# Fitting a nanobody to a Paenibacillus DUF2493 protein

The site on this DUF2493 domain-containing protein from Paenibacillus posed a problem of mixed chemistry. A helix placed nonpolar side chains and a tyrosine among glutamate and glutamines, while a nearby C-terminal loop offered proline and leucines. A binder had to cover the greasy surfaces without stranding the polar groups between them.

Target sequence: MTTIAIFGSRHYPKLNLVVEYVKSLSDDTIVISRGTRGVDHVAHVTAHFRGLLSRQFPAKYNENGNSAIYLSNVQVVSEAEMLVAFWDGKSTGTLQTIEVGYQHEKPVTIYGPDGEILENPLLT

Starting nanobody (VHH): QVQLVESGGGLVQAGGSLRLSCAASERTDRFGVMGWFRQAPGKEREFVAAINRSGSTTDYADSVKGRFTISRDNNKNTISLQMNSLKPEDTAVYYCAARFLALRNYGPDFFFHWGQGTQVTVSS

Here is the predicted structure of the unmutated complex.
Amino acid sequence: MTTIAIFGSRHYPKLNLVVEYVKSLSDDTIVISRGTRGVDHVAHVTAHFRGLLSRQFPAKYNENGNSAIYLSNVQVVSEAEMLVAFWDGKSTGTLQTIEVGYQHEKPVTIYGPDGEILENPLLT
Amino acid sequence: QVQLVESGGGLVQAGGSLRLSCAASERTDRFGVMGWFRQAPGKEREFVAAINRSGSTTDYADSVKGRFTISRDNNKNTISLQMNSLKPEDTAVYYCAARFLALRNYGPDFFFHWGQGTQVTVSS
């Protein structure tokens, strides 16, 4: 079983790429996300339709106040073996999750707004 | 937790020079980008200069090109900003900033590790 965090921008312009990415995953994959709209939601729904396990760690503002986003990011990053981000080139929420991933020394792949690879751990 | 500490600020006459330093609690070669921002009273924080992990790429705000030079010393885990030909409009609190991601997007919202700032005052 391989646990992959899949997340990204709320308004990522090519959500079909997220669908295709999740459809390409091996059957023993667990999908993890922050549970936000856009990329995270599409990854969760697509994983469900593929019969993959999918877990969401949303920010809990009522419980954690100003730390809610950071704690959600830590849950996602801690559970994942690797991170895959779909970034629209401007959202900062996606970058926050990526930064937590680097801080926890996890492999990170980043897809840009046109589906281009901006960062790939195999090339670094 | 990443900690950044600025030093070297002070009062200087117009036309003078100052050198700012930023010490990092983490190895600076882990950050894809480090840089300097500044904030004058009543204004938004603005980009000043950035340097990539190797030091091979530097970027500057137009208002400081030719006058300011960013450098890094990975052996001392520091970056520096040499500020020459200072003008009263350079008066601001100067902040060191860092992130792990190497992309060349320099809005302040794209940086996630900040120092406390050091005051630079340029008298006419």

All structures and binding outcomes described here were predicted, not measured. Residues are numbered sequentially along each chain, without an antibody numbering scheme. Each trial mutated the best design so far, called the parent sequence.

## CDR3 along the target helix

In the starting model, CDR3 supplied most of the interface. Its F100 and L101 made backbone hydrogen bonds to target E99 and lay against target Y102, while its F110 and F112 shared target L95.

Trial 1 made the CDR3 mutation F112W, which was expected to leave affinity about the same. Tryptophan covered target L95, Q96 and E99, just as phenylalanine had. A few neighboring contacts changed, but the larger ring brought no evident advantage, and F112 stayed.

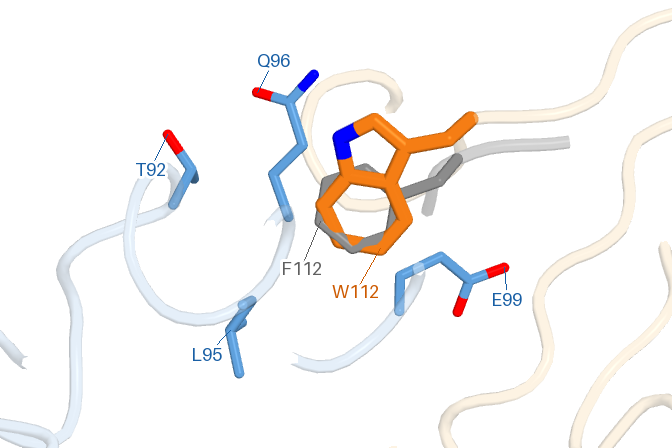
F112W beside target L95, Q96 and E99, with the old side chain in gray, the new one in orange and target residues in blue. The close-ups each come from a single predicted structure, whose polar contacts are dashed; the text follows the consensus of the predictions, so the two can differ.

Trial 2 combined F100I and D109M in CDR3 and was expected to reduce affinity sharply. Binder F100 had rested on target E99, Y102 and Q103, whereas binder D109 only grazed target T92. The mutant could not be placed reliably on the target. Loss of the ring was a plausible cause, though the two mutations were not separated.

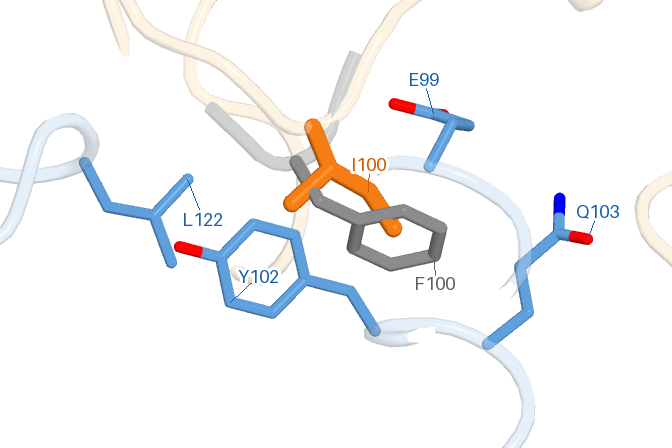
F100I with target E99, Y102, Q103 and L122.

## CDR3, CDR2 and the target's C-terminal loop

In trial 3, the CDR3 mutations A102P and N105R were expected to enhance affinity. Alanine had made no lasting contact, but proline nestled against target Y102, N120, L122 and L123, with a backbone hydrogen bond to N120. Arginine, like the asparagine before it, only brushed target W87 and G89. Binder N52, T57 and R104 also gained contact with target L122. Proline may have stiffened the loop in a useful shape, but the credit belonged to the pair, and both entered the parent sequence.

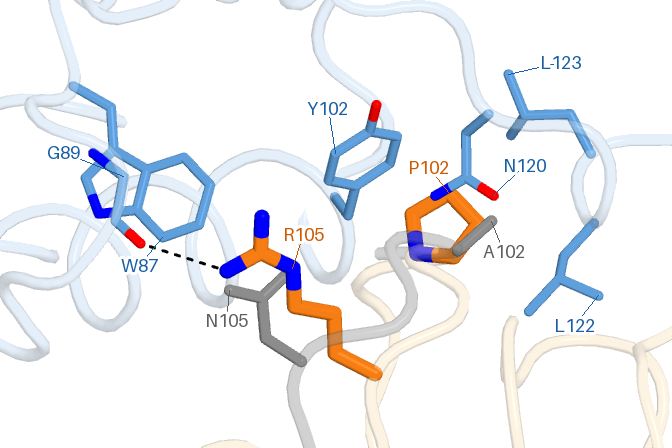
A102P and N105R with target W87, G89, Y102, N120, L122 and L123.

Trial 4 paired N52S in CDR2 with the reversion R105N, and a large reduction in affinity was expected. Binder N52 had touched target L122 and hydrogen-bonded to the backbone of target T124, a reach that the shorter serine might lack. No dependable binding geometry emerged, however, and either mutation could have been responsible.

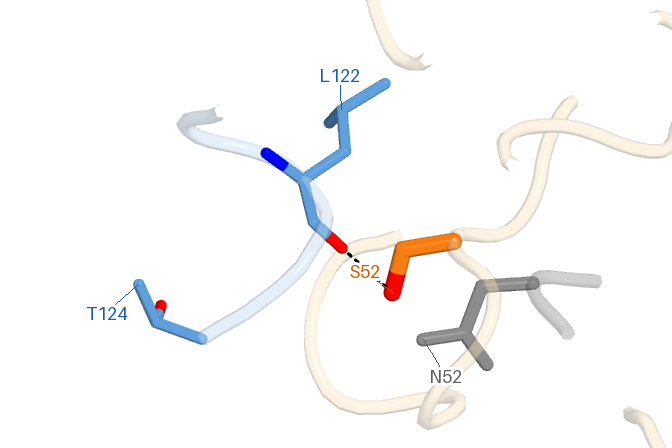
N52S near target L122 and T124.

Trial 5 introduced S56Y in CDR2, with little change in expected affinity. Serine had skimmed target T124, and tyrosine found no steady partner for its ring. Binder N52 and T57 also lost their packing against target L122, suggesting that it contributed little. The parent sequence was kept.

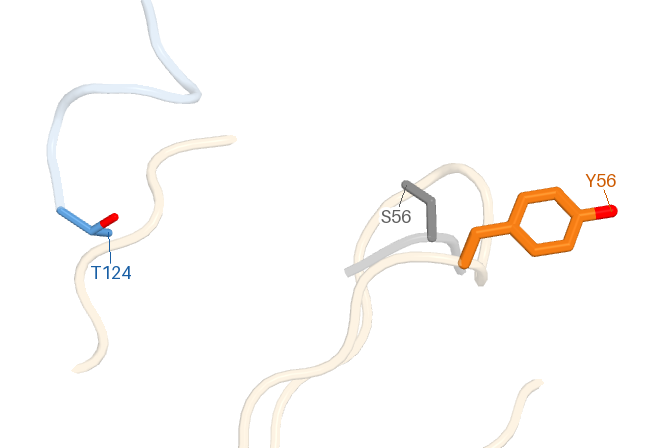
S56Y near target T124.

Trial 6 put L103G and R105G into CDR3, which was expected to enhance affinity. Binder position 103 gave up its packing on target N120, the nanobody shifted, and its G105 formed a backbone-to-backbone hydrogen bond with target L122. Binder L101 gained packing on target I98 and E99, and binder R99 reached target L122. Glycine allows backbone angles that other residues resist, which may have let the loop settle differently. Both mutations were carried forward.

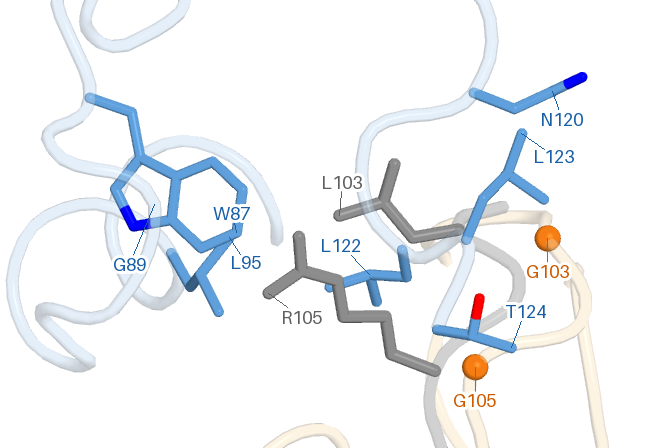
L103G and R105G with target W87, G89, N120 and L122.

## CDR3 between the helix and the loop

Trial 7, F100L with D109N, was expected to reduce affinity greatly. As in trial 2, the binder lost a ring lying on target E99, Y102 and Q103 along with a peripheral aspartate, and no credible complex was obtained. The common thread suggested a need for phenylalanine, although this pair could not exclude a role for the aspartate.

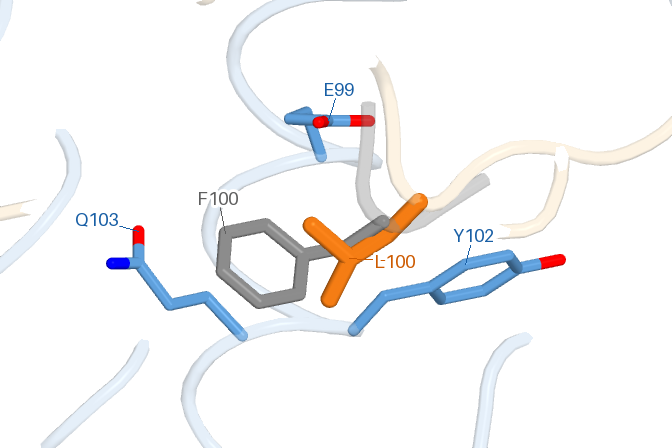
F100L with target E99, Y102 and Q103.

In trial 8, G103I was expected to reduce affinity steeply. Isoleucine made only glancing contact with target N120 and L122, and the binder shifted. CDR2 regained contact with target L122, but binder R99 and L101 lost it, and binder R104 lost its backbone hydrogen bond to the same residue. A side chain branched next to the backbone may have fitted this bend poorly.

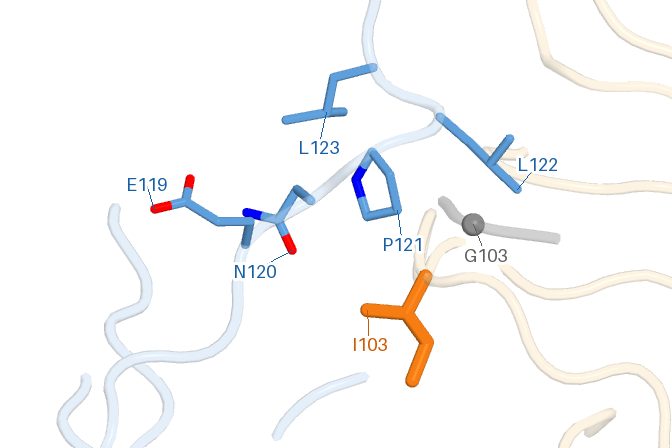
G103I beside target E119 through L123.

Trial 9 tested L101I, which was expected to enhance affinity. Isoleucine preserved leucine's contacts with target I98, E99, Y102 and L122, kept the backbone hydrogen bond to E99, and added target P121. Farther away, binder Q1 met target Y70. Since the two side chains are isomers, the gain probably reflected a better match of shape. I101 joined the parent sequence.

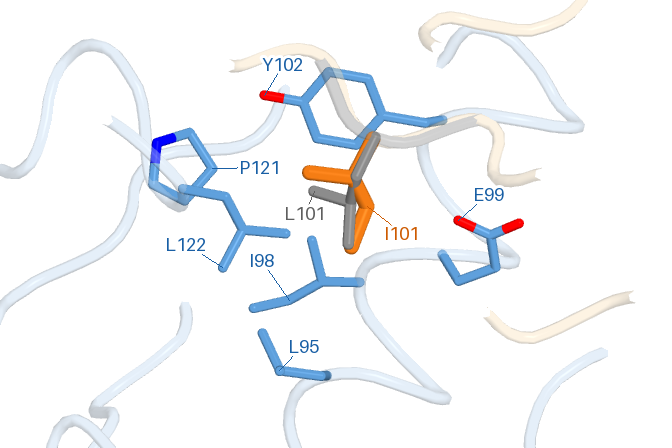
L101I among target I98, E99, Y102, P121 and L122.

## The edges of the CDR3 footprint

With R104T in trial 10, affinity was expected to hold steady. Both residues hydrogen-bonded through their backbone to that of target L122. Such a bond needs no particular side chain, which probably explained why arginine's length and charge were dispensable. The mutation was not adopted.

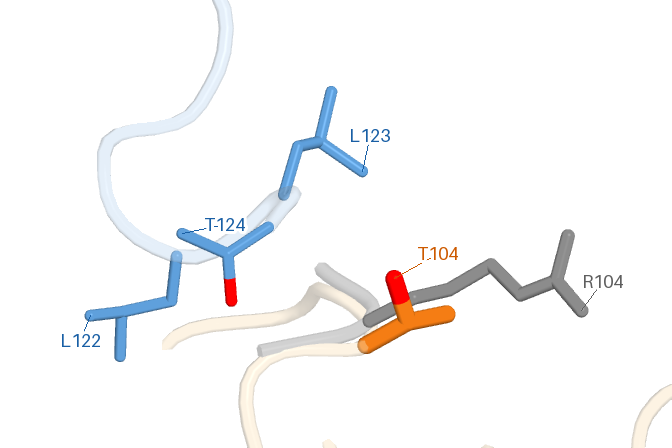
R104T alongside target L122, L123 and T124.

Trial 11 made D109E and left expected affinity essentially unchanged. The longer glutamate leaned on target T92, which aspartate had scarcely reached, while binder Q1 lost target Y70. Extra contact at this rim apparently offered little, so D109 remained.

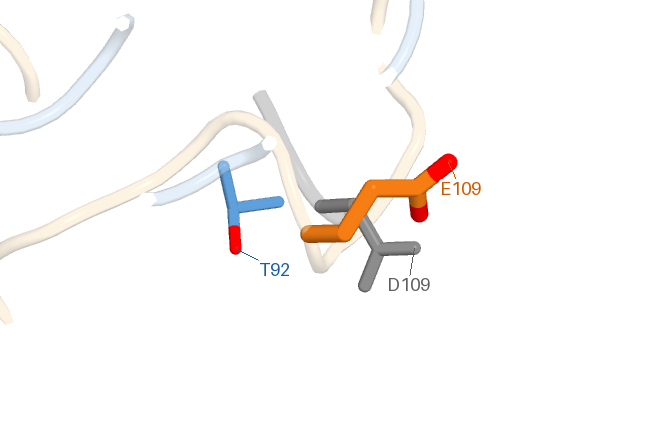
D109E next to target T92.

## The CDR3 segment around target Y102

Trial 12 tried G103I again, now alongside I101, and it was expected to reduce affinity. This time isoleucine did rest on target N120, but binder R99 and I101 both lost target L122. The penalty was milder than in trial 8, yet in both settings isoleucine seemed to cost its neighbors more than it contributed.

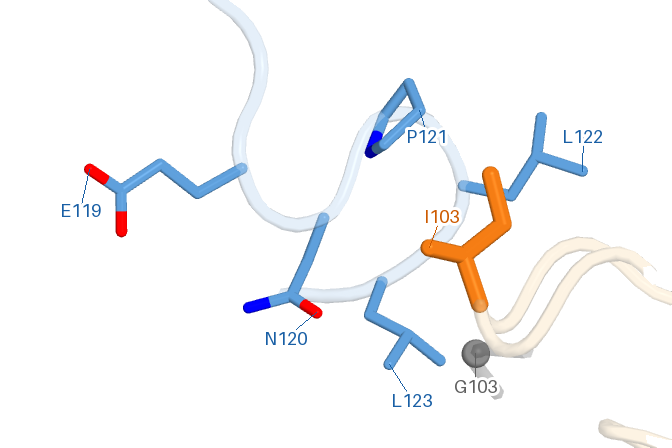
G103I with target N120, P121 and L122.

Trial 13 coupled I101L with Y106V, and affinity was expected to be much reduced. Returning to leucine surrendered target P121, undoing the gain of trial 9. Neither tyrosine nor valine at binder position 106 touched the target consistently, so the contacts did not explain the full size of the loss. The tyrosine may have supported the loop from within the nanobody.

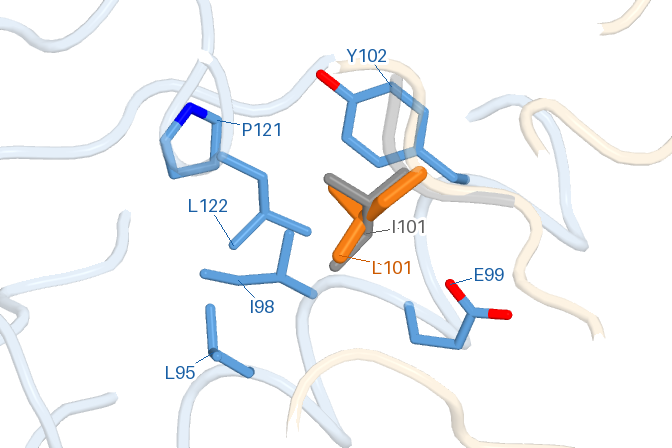
I101L among target I98, E99, Y102, P121 and L122.

In trial 14, I101Q and P102G together were expected to reduce affinity severely. Binder I101 had occupied a largely nonpolar patch including target I98 and P121, and binder P102 had lain against target Y102. The mutant had no well-defined bound position. A polar amide in that patch and a looser backbone were both plausible liabilities.

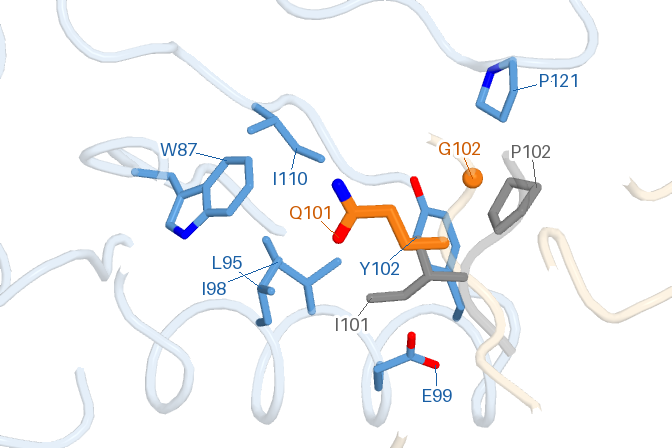
I101Q and P102G with target I98, E99, Y102 and P121.

Trial 15 introduced G103F, which was expected to enhance affinity. Where glycine had hardly met target L122, phenylalanine contacted target Y102, I110, P121 and L122, bridging helix, strand and loop. Binder R99 and I101 lost target L122, as in trial 12, but here the new packing apparently more than compensated. Position 103 therefore had room for bulk, and a flat ring seemed able to reach a surface that leucine and isoleucine had missed. F103 entered the parent sequence.

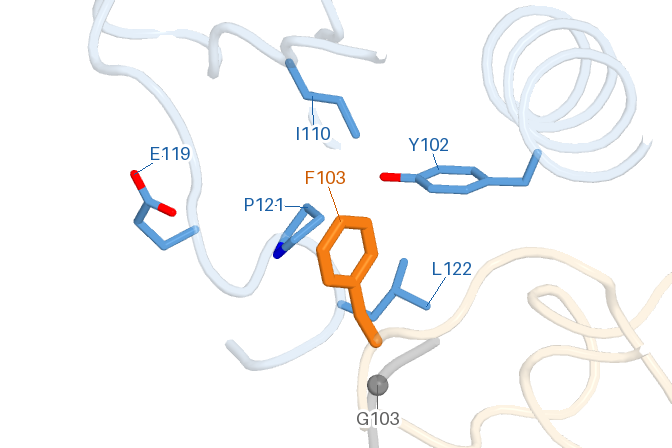
G103F with target Y102, I110, P121 and L122.

Trial 16 made F100L alone and was expected to reduce affinity strongly. Leucine retained the backbone hydrogen bond to target E99 and still touched target E99, Y102 and Q103, but binder F103 lost target Y102 and L122. This trial isolated the importance of F100, whose ring may both have covered the helix more fully and held the loop in place.

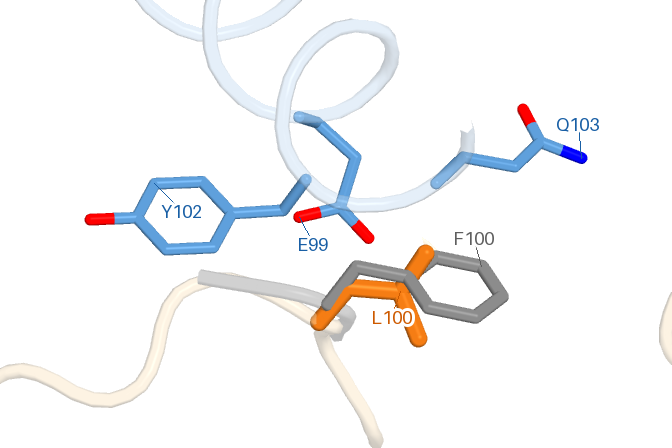
F100L against target E99, Y102 and Q103.

## The interface as a whole

The best design came from trial 15. It differed from the start by L101I, A102P, L103F and N105G, all in CDR3, which together were expected to enhance affinity greatly.

Final sequence: QVQLVESGGGLVQAGGSLRLSCAASERTDRFGVMGWFRQAPGKEREFVAAINRSGSTTDYADSVKGRFTISRDNNKNTISLQMNSLKPEDTAVYYCAARFIPFRGYGPDFFFHWGQGTQVTVSS

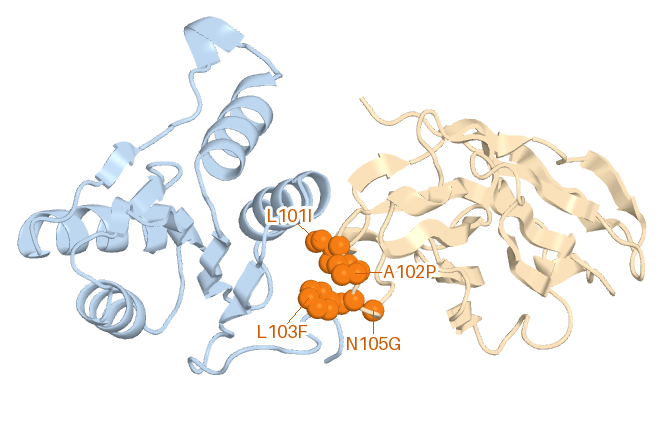
The final complex, with the target in pale blue, the binder in pale orange and side chains that differ from the start as orange spheres.

The predictions favored a hydrophobic CDR3 segment fitted around target Y102, with backbone hydrogen bonds satisfying target E99. On the binder, that meant phenylalanine at 100 against the helix, isoleucine at 101 on target I98, and phenylalanine at 103 reaching target I110, P121 and L122. Proline at 102 and glycine at 105 accompanied gains, though each arrived with another mutation. Binder F110 and F112 covered target L95, while binder R30 formed a salt bridge with target E105 and binder H113 hydrogen-bonded to target E99.

The predictions disfavored leucine at binder position 100, isoleucine at 103, and the paired changes that removed N52, Y106, or I101 and P102. Larger side chains at 56, 109 and 112 offered no expected benefit. In these models, the target rewarded nonpolar side chains of a particular shape at the center of the site more than added bulk around its edge.